# A helical minibinder against a DUF2147 domain

The starting design was an 80-residue minibinder that laid two helices across the strands and adjoining loops of a DUF2147 domain-containing protein from Alphaproteobacteria. All structures and outcomes here were computed from models of the interface, not measured.

Target sequence: MKSCILLFSAMACVLQFTSDAIAGTTEPLDQRIRAAIALEGIAEPGIGDALCEADSRCEIISDHKLGVNVTVDRRGEGPNGGSRLTVICPEDCSFASGRSTANFRSQREFDLFSGVHNQVEILPVLTPRTAIGKIFLIIE

Starting binder: MSREERRRLFERAFSALQRRYRRLLRRLARRERRRNGSGRLSRRSRRALFNFFSDAMRALDKAYRSGNFEPFLAEFEAPD

The predicted pose of the binder on its target:
């Protein structure tokens, strides 16, 4: 039997387990992510929460009755990278970019606009679009 | 404040927000039923609910970030 692998009575065994504990603390932590989505045409907001494992994609709101989905993708999170937020609305909707996916790190409020546009119809900066909804995130 | 205590306060606060939102929704629906015979919400009522929820969530996020839930709970746990 390995003398110290199964117990703690000696300092040498403690040092080995300390190394394993240190390695464990370098792993990204799971996050509890809560979300709410409010849309102008829907009386009750969609609400959800999930414990999102590191490096995973998790659905925070999945409401088939409302036709709403809010998903956070944590894959590829790094010191300089962020997460991605994806939305599905009953009618097409988009973030300010015109896309249904937004990168974020510290942002927790996301305006939603009618329609999905992949690019090019740039509104003049002096004519702001009116939001039809909003997503809120609260991340532990 | 510990992480666990902050989590418990957040859950309490969020529940209070949800209850108050539902009360407002029911009140507005009753008003519309009296006025129109239908519980369907007007555009004005839906806008009011959206604005209430948006402001409330912003306040809740502020409470969570600061760890000071007292002002939020005092407002949102108050009786009607």
């Amino acid at each position: 039997m390995k003398s110290c692998i199964l117990l703690f009575s000696a300092m040498a065994c403690v040092l080995q387990f300390t190394s394993d504990a240190i390695a464990g603390t370098t792993e990204p932590l799971d996050q509890r992510i809560r979300a709410a989505i409010a849309l102008e045409g829907i009386a009750e907001p969609g609400i959800g929460d999930a414990l999102c494992e590191a490096d995973s994609r998790c659905e925070i709101i999945s409401d088939h009755k409302l036709g709403v989905n809010v998903t956070v993708d944590r894959r590829g999170e790094g010191p300089n990278g962020g997460s991605r937020l994806t939305v599905i609305c009953p009618e097409d909707c988009s973030f300010a970019s015109g896309r249904s996916t937004a990168n974020f790190r510290s942002q927790r409020e996301f305006d939603l606009f009618s329609g999905v546009h992949n690019q090019v119809e740039i509104l003049p900066v002096l004519t702001p679009r009116t939001a039809i909804g909003k997503i809120f995130l609260i991340i532990e | 404040m510990s992480r666990e205590e902050r989590r418990r306060l957040f859950e309490r606060a969020f529940s209070a927000l949800q209850r108050r939102y539902r009360r407002l929704l029911r009140r507005l629906a009753r008003r519309e039923r009296r006025r129109n015979g239908s519980g369907r919400l007007s555009r004005r009522s839906r806008r009011a609910l959206f604005n209430f929820f948006s402001d409330a969530m912003r306040a809740l996020d502020k409470a969570y970030r600061s760890g000071n839930f007292e002002p939020f709970l005092a407002e949102f746990e108050a009786p009607d």

On helix 1, the binder's F10 rested against target R34 and I138, and its F14 against target I47. On helix 2, F50, F53, M57 and Y64 covered a largely nonpolar stretch that included target A36, A38, F136 and I138. Salt bridges lined the edges.

## The start of helix 1 and the middle of helix 2

The first step combined G37->R, S54->M and M57->F in the binder, and binding was expected to decrease relative to the start. Originally, M57 lay against target F136, S54 grazed target K134 and F136, and the loop residue G37 had no steady contact. The variant could not be placed reliably, and no single substitution could be blamed.

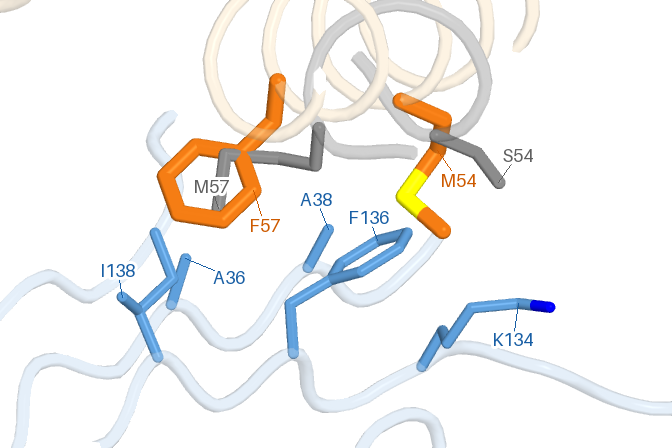
M57->F and S54->M near target A36, A38, K134, F136 and I138, with old side chains gray, new ones orange and target residues blue. Each close-up shows one of several predicted models, with close polar atoms joined by dashes; the description keeps to bonds found in a majority of the models.

Upon R7->S, the complex was predicted to form far more readily, and this became the best design so far. R7 had made a salt bridge with target E140 but sat close to the positive target R32. Serine instead hydrogen-bonded to target R34. Removing a positive charge beside these arginines probably outweighed losing both the bridge and binder L60's contact with target I138.

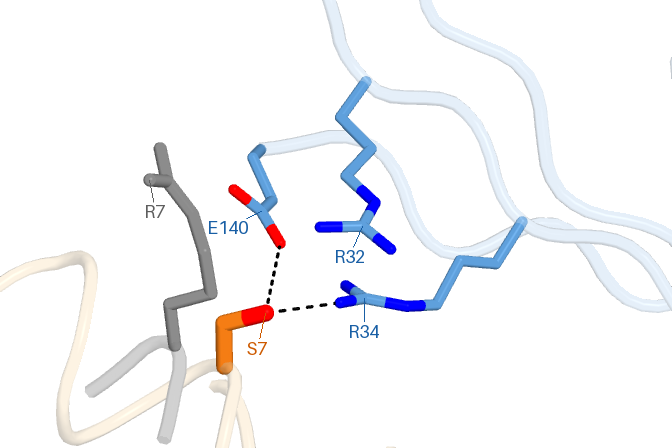
R7->S beside target R32, R34 and E140.

With E11->W, Y21->E and R46->K added, the modelled grip was far looser than with R7->S alone. E11 had bridged to target R32 and R34, Y21 had hydrogen-bonded to the backbone of target A43, and R46 had only brushed target E40. No dependable arrangement emerged, possibly because helix 1 lost polar anchors in both places.

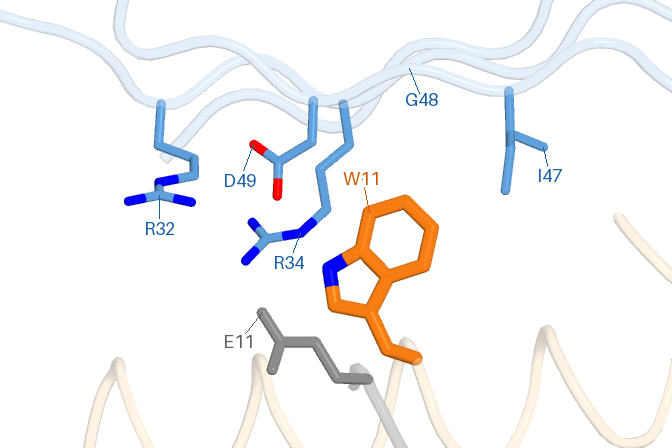
E11->W near target R32, R34, I47 and D49.

For F53->D, binding was expected to fall sharply. The ring had sat among target A36, A38, P45 and F136, and the variant had no clear placement. Burying a carboxylate on such a nonpolar patch was probably too costly.

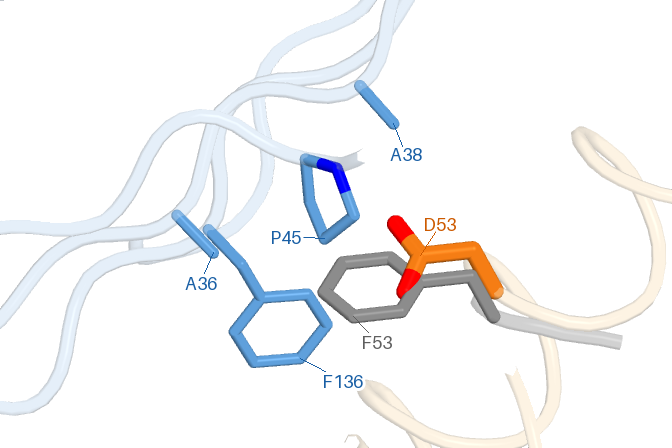
F53->D among target A36, A38, P45 and F136.

Upon R3->H, the complex was predicted to form less readily. Both side chains only skimmed target E140, and binder M57 gained contact with target A36, so the contacts did not explain the decline.

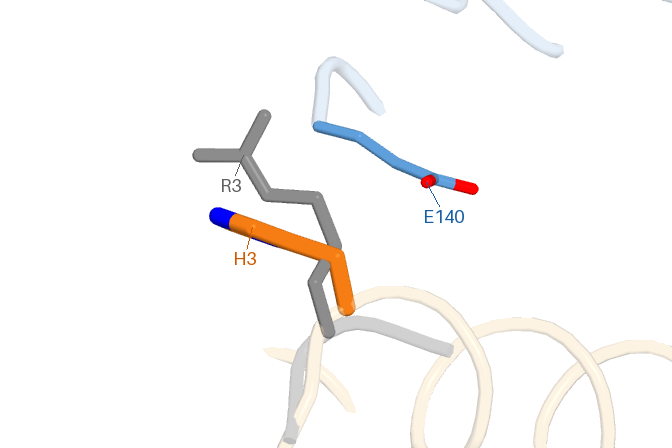
R3->H next to target E140.

## The nonpolar face over the target's strands

Once F10->V, R47->H and F53->I were made, the predicted grip was far looser than that of the best design so far. V10 kept target R34 but exchanged I138 for E140, H47 lost the salt bridge to target E40, and I53 hardly reached the surface. Binder F14, M57 and L60 picked up contacts, which apparently did not make up for the combined losses.

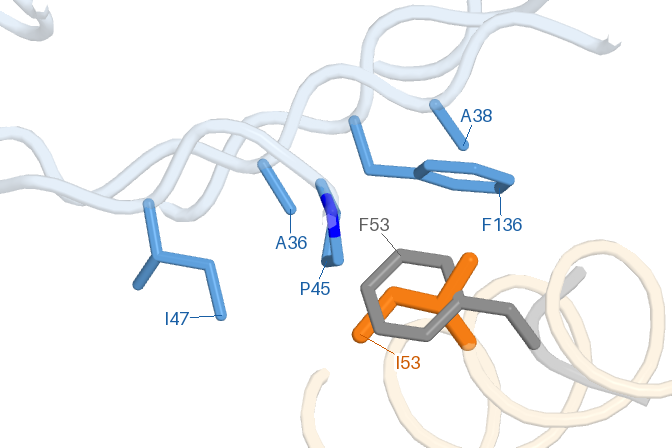
F53->I with target A36, A38, P45, I47 and F136.

The F53->R variant was expected to bind much more weakly. The ring's contacts with target A36, A38, P45 and F136 gave way to an uncertain placement. With either charge faring badly here, the site appeared to need a nonpolar side chain.

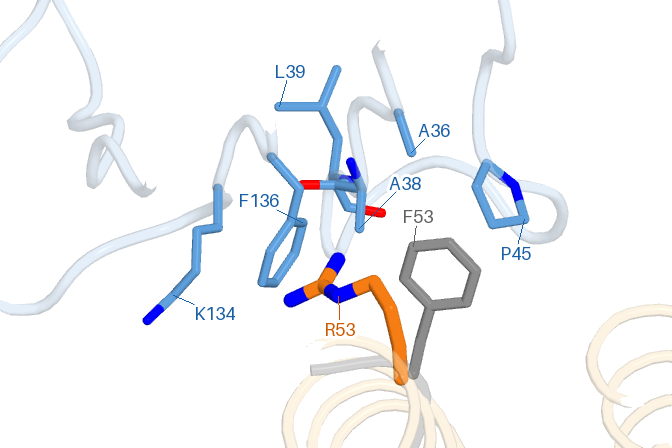
F53->R, laid onto the earlier design's pose, near target A36, A38, P45 and F136.

Upon F10->W, F14->H and S54->V, the complex was predicted to form far less readily. W10 still met target R34 and I138, H14 still met target I47, and V54 settled against target K134 and F136, while binder F50 lost contact with that lysine. These modest changes did not account for so large a drop, although a polar histidine against isoleucine may have contributed.

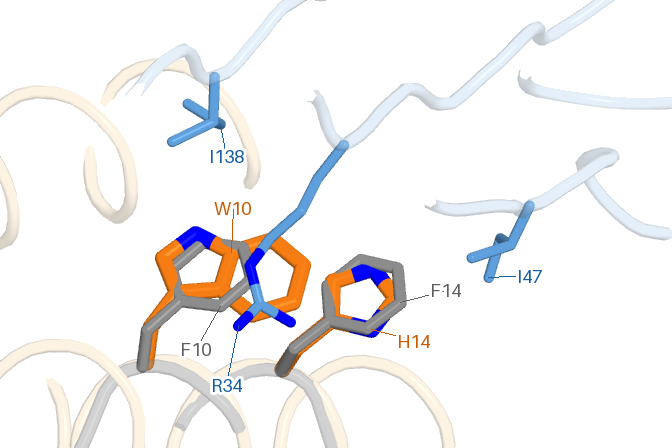
F10->W and F14->H against target R34, I47 and I138.

With S7->D, M57->Q and D61->F, the computed grip loosened greatly. Beforehand, S7 had hydrogen-bonded to target R34, M57 had leaned on target F136, and D61 had lightly touched target I138. The variant had no trustworthy placement. A polar amide facing the target's phenylalanine was one plausible cause, but it was not tested alone.

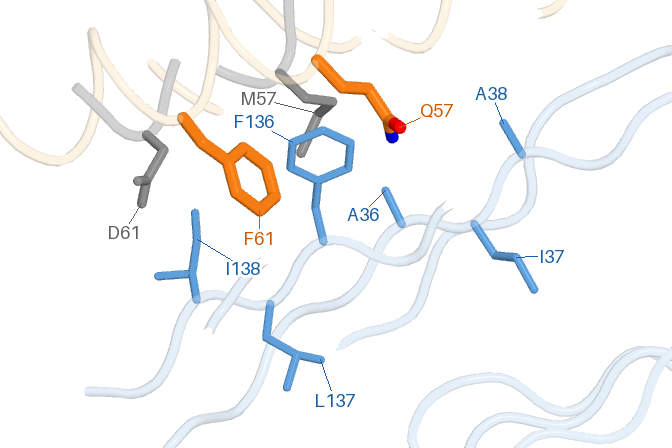
D61->F and M57->Q near target A36, A38, F136 and I138.

For M57->I, binding was expected to decrease steeply. Isoleucine kept the contact with target F136, and binder R22 and D61 even gained contacts with target E44 and I138, respectively, so the contacts offered no clear reason. A rigid, beta-branched side chain may have fitted this helical site less well than flexible methionine.

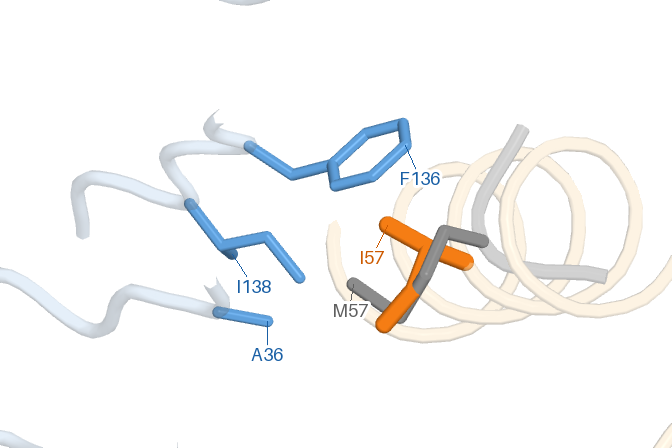
M57->I beside target A36, F136 and I138.

Upon F14->W, the complex was predicted to form about as readily, and the substitution was not kept. Tryptophan covered target I47 as phenylalanine had, suggesting room for a larger ring. Elsewhere, binder L60 regained target I138, while binder S7 lost its hydrogen bond to target R34.

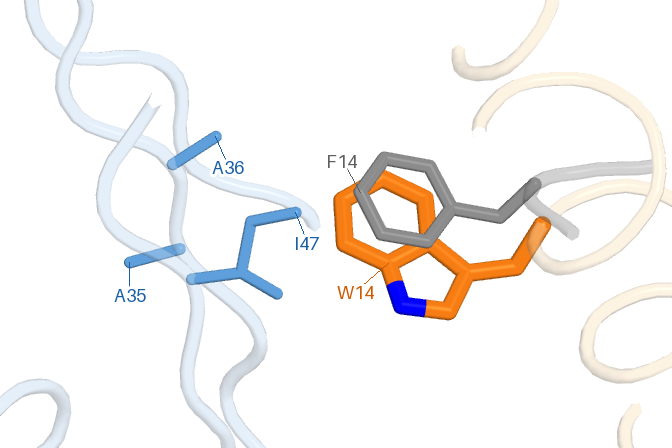
F14->W near target A35, A36 and I47.

Once Y64->K was made, the modelled hold on the target was much weaker. Tyrosine had lain across target I138 and E140. Lysine kept the former and hydrogen-bonded to the backbone of target I139, but binder S7 lost its bond to target R34. A thin, flexible chain was probably a poor replacement for the ring's broad surface.

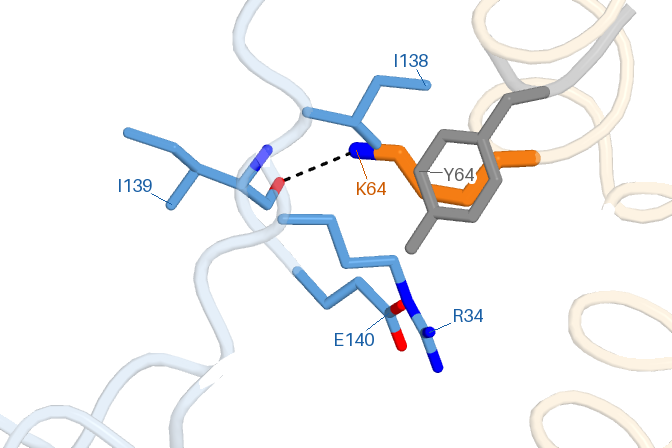
Y64->K with target R34, I138, I139 and E140.

With M57->P, binding was expected to drop heavily. Methionine had rested on target F136, whereas the variant could not be positioned with confidence. Proline lacks a backbone amide hydrogen and probably distorted helix 2 as well as shortening the side chain. The best design so far still carried only R7->S.

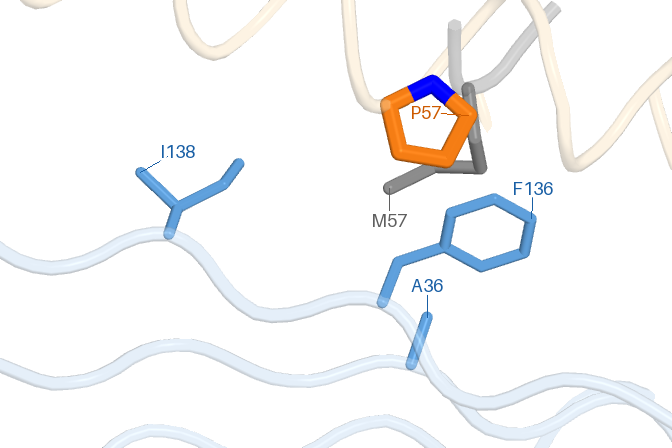
M57->P near target A36, F136 and I138.

## Around the target's E40 to P45 loop and neighboring strands

Upon F50->H, the complex was predicted to form more readily, giving a new best design so far. Phenylalanine had contacted target A38, E40, G133 and K134, whereas histidine lay along target A131, I132 and G133. Binder F10 gained target I47, and binder F14 gained target A36 and P45. This extra nonpolar contact may have outweighed the loss of binder E11's bridge to target R34 and binder Y21's hydrogen bond to target A43.

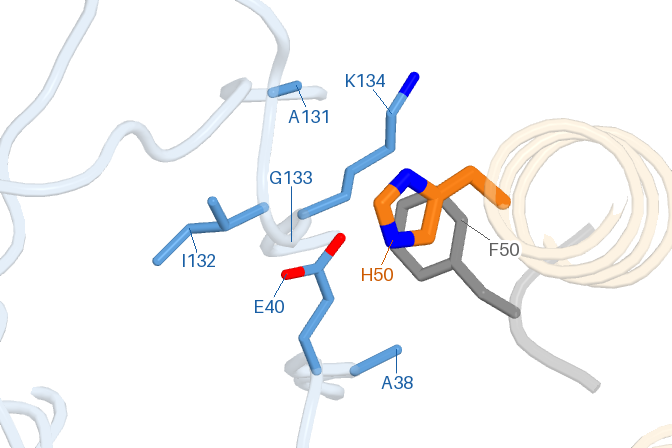
F50->H among target A38, E40 and A131 to K134.

When F53->L was added to that design, the predicted grip became far looser. Phenylalanine had reached target A36, I37, A38, P45 and K134, but leucine retained only A36, and binder F10 and F14 also lost contacts. Being nonpolar was apparently not enough, and the ring's size and flat shape seemed to matter too.

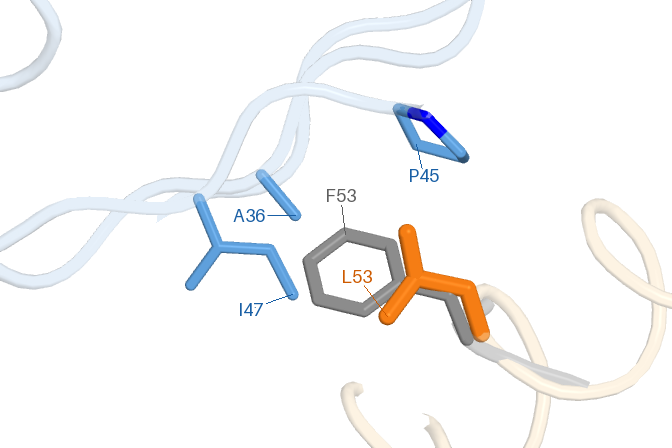
F53->L, with the old binder laid onto the new pose, near target A36, P45 and I47.

The next step combined E11->D, Y21->H and the reversion H50->F, and binding was expected to increase over the best design so far. All three were carried forward. E11 had been left without a steady partner, whereas D11 bridged to target R32 and R34. H21 kept target P45 but lost A43 and E44, and F50 recovered its earlier contacts.

The binder also shifted, letting S7 hydrogen-bond to target R32 and E140 and R46 meet target G41, while binder F10 and F14 gave up their recent gains. The polar network around the target's arginines was a plausible source of the improvement, but no substitution was isolated.

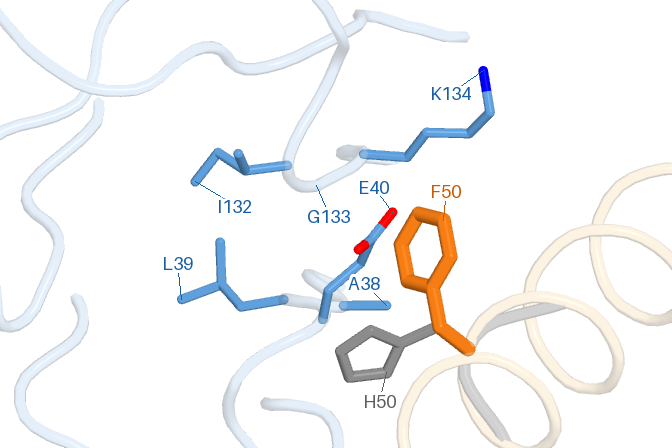
H50->F, with the old binder laid onto the new pose, near target A38, E40, G133 and K134.

Upon S54->I, the complex was predicted to form about as readily, so serine stayed. Isoleucine pressed against target K134 and F136, which serine had scarcely reached, and binder R58 gained contact with target E109 and F136. More contact here brought no clear computed benefit.

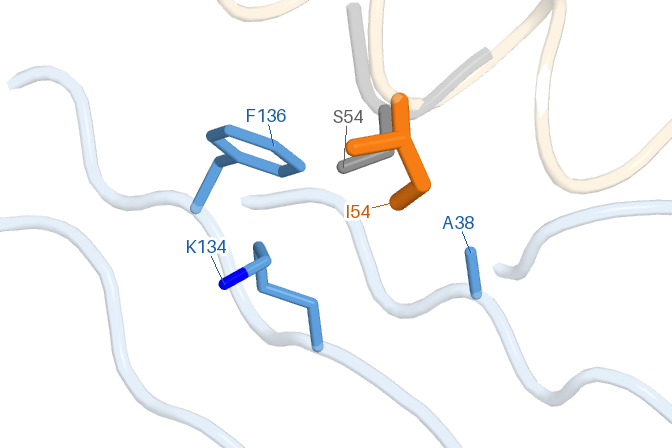
S54->I beside target A38, K134 and F136.

Once L25->N was made, the modelled grip was about as tight as before, and the substitution was not kept. Leucine had rested on target A43, while asparagine only grazed target A43 and E44, suggesting that this peripheral contact contributed little.

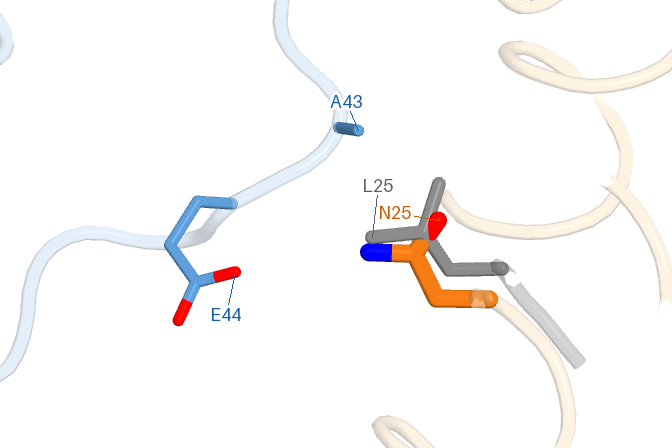
L25->N next to target A43 and E44.

## The interface as a whole

The best design overall carried R7->S, E11->D and Y21->H. Its interface was modelled with confidence, and it was predicted to bind far better than the start.

Final binder: MSREERSRLFDRAFSALQRRHRRLLRRLARRERRRNGSGRLSRRSRRALFNFFSDAMRALDKAYRSGNFEPFLAEFEAPD

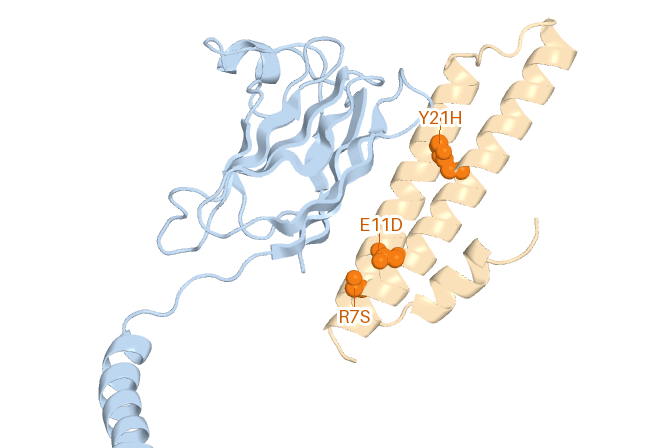
The whole final complex, with the target pale blue, the binder pale orange and side chains that differ from the start as orange spheres.

The predictions favored a nonpolar center built on binder F53 over target A36, A38 and P45, with a flexible M57 against target F136 and an aromatic Y64 against target I138. On helix 1, the best designs kept aromatic rings at 10 and 14, facing target R34, I138 and I47, and tryptophan was tolerated at 14. Position 50 depended on context: histidine improved on phenylalanine as a single substitution, yet the final design had phenylalanine.

At the edge formed by target R32, R34 and E140, the predictions favored a small, neutral hydrogen-bonding residue at binder position 7, accompanied in the best design by aspartate at 11. That design also retained salt bridges from binder R47 and R58 to target E40 and E109, respectively, while positions 25 and 54 tolerated the single substitutions tried.

The predictions argued against arginine at binder position 7, histidine at 3, a charged or smaller aliphatic residue at 53, isoleucine or proline at 57, and lysine at 64. Overall, they favored preserving the central side chains and tuning the residues around them.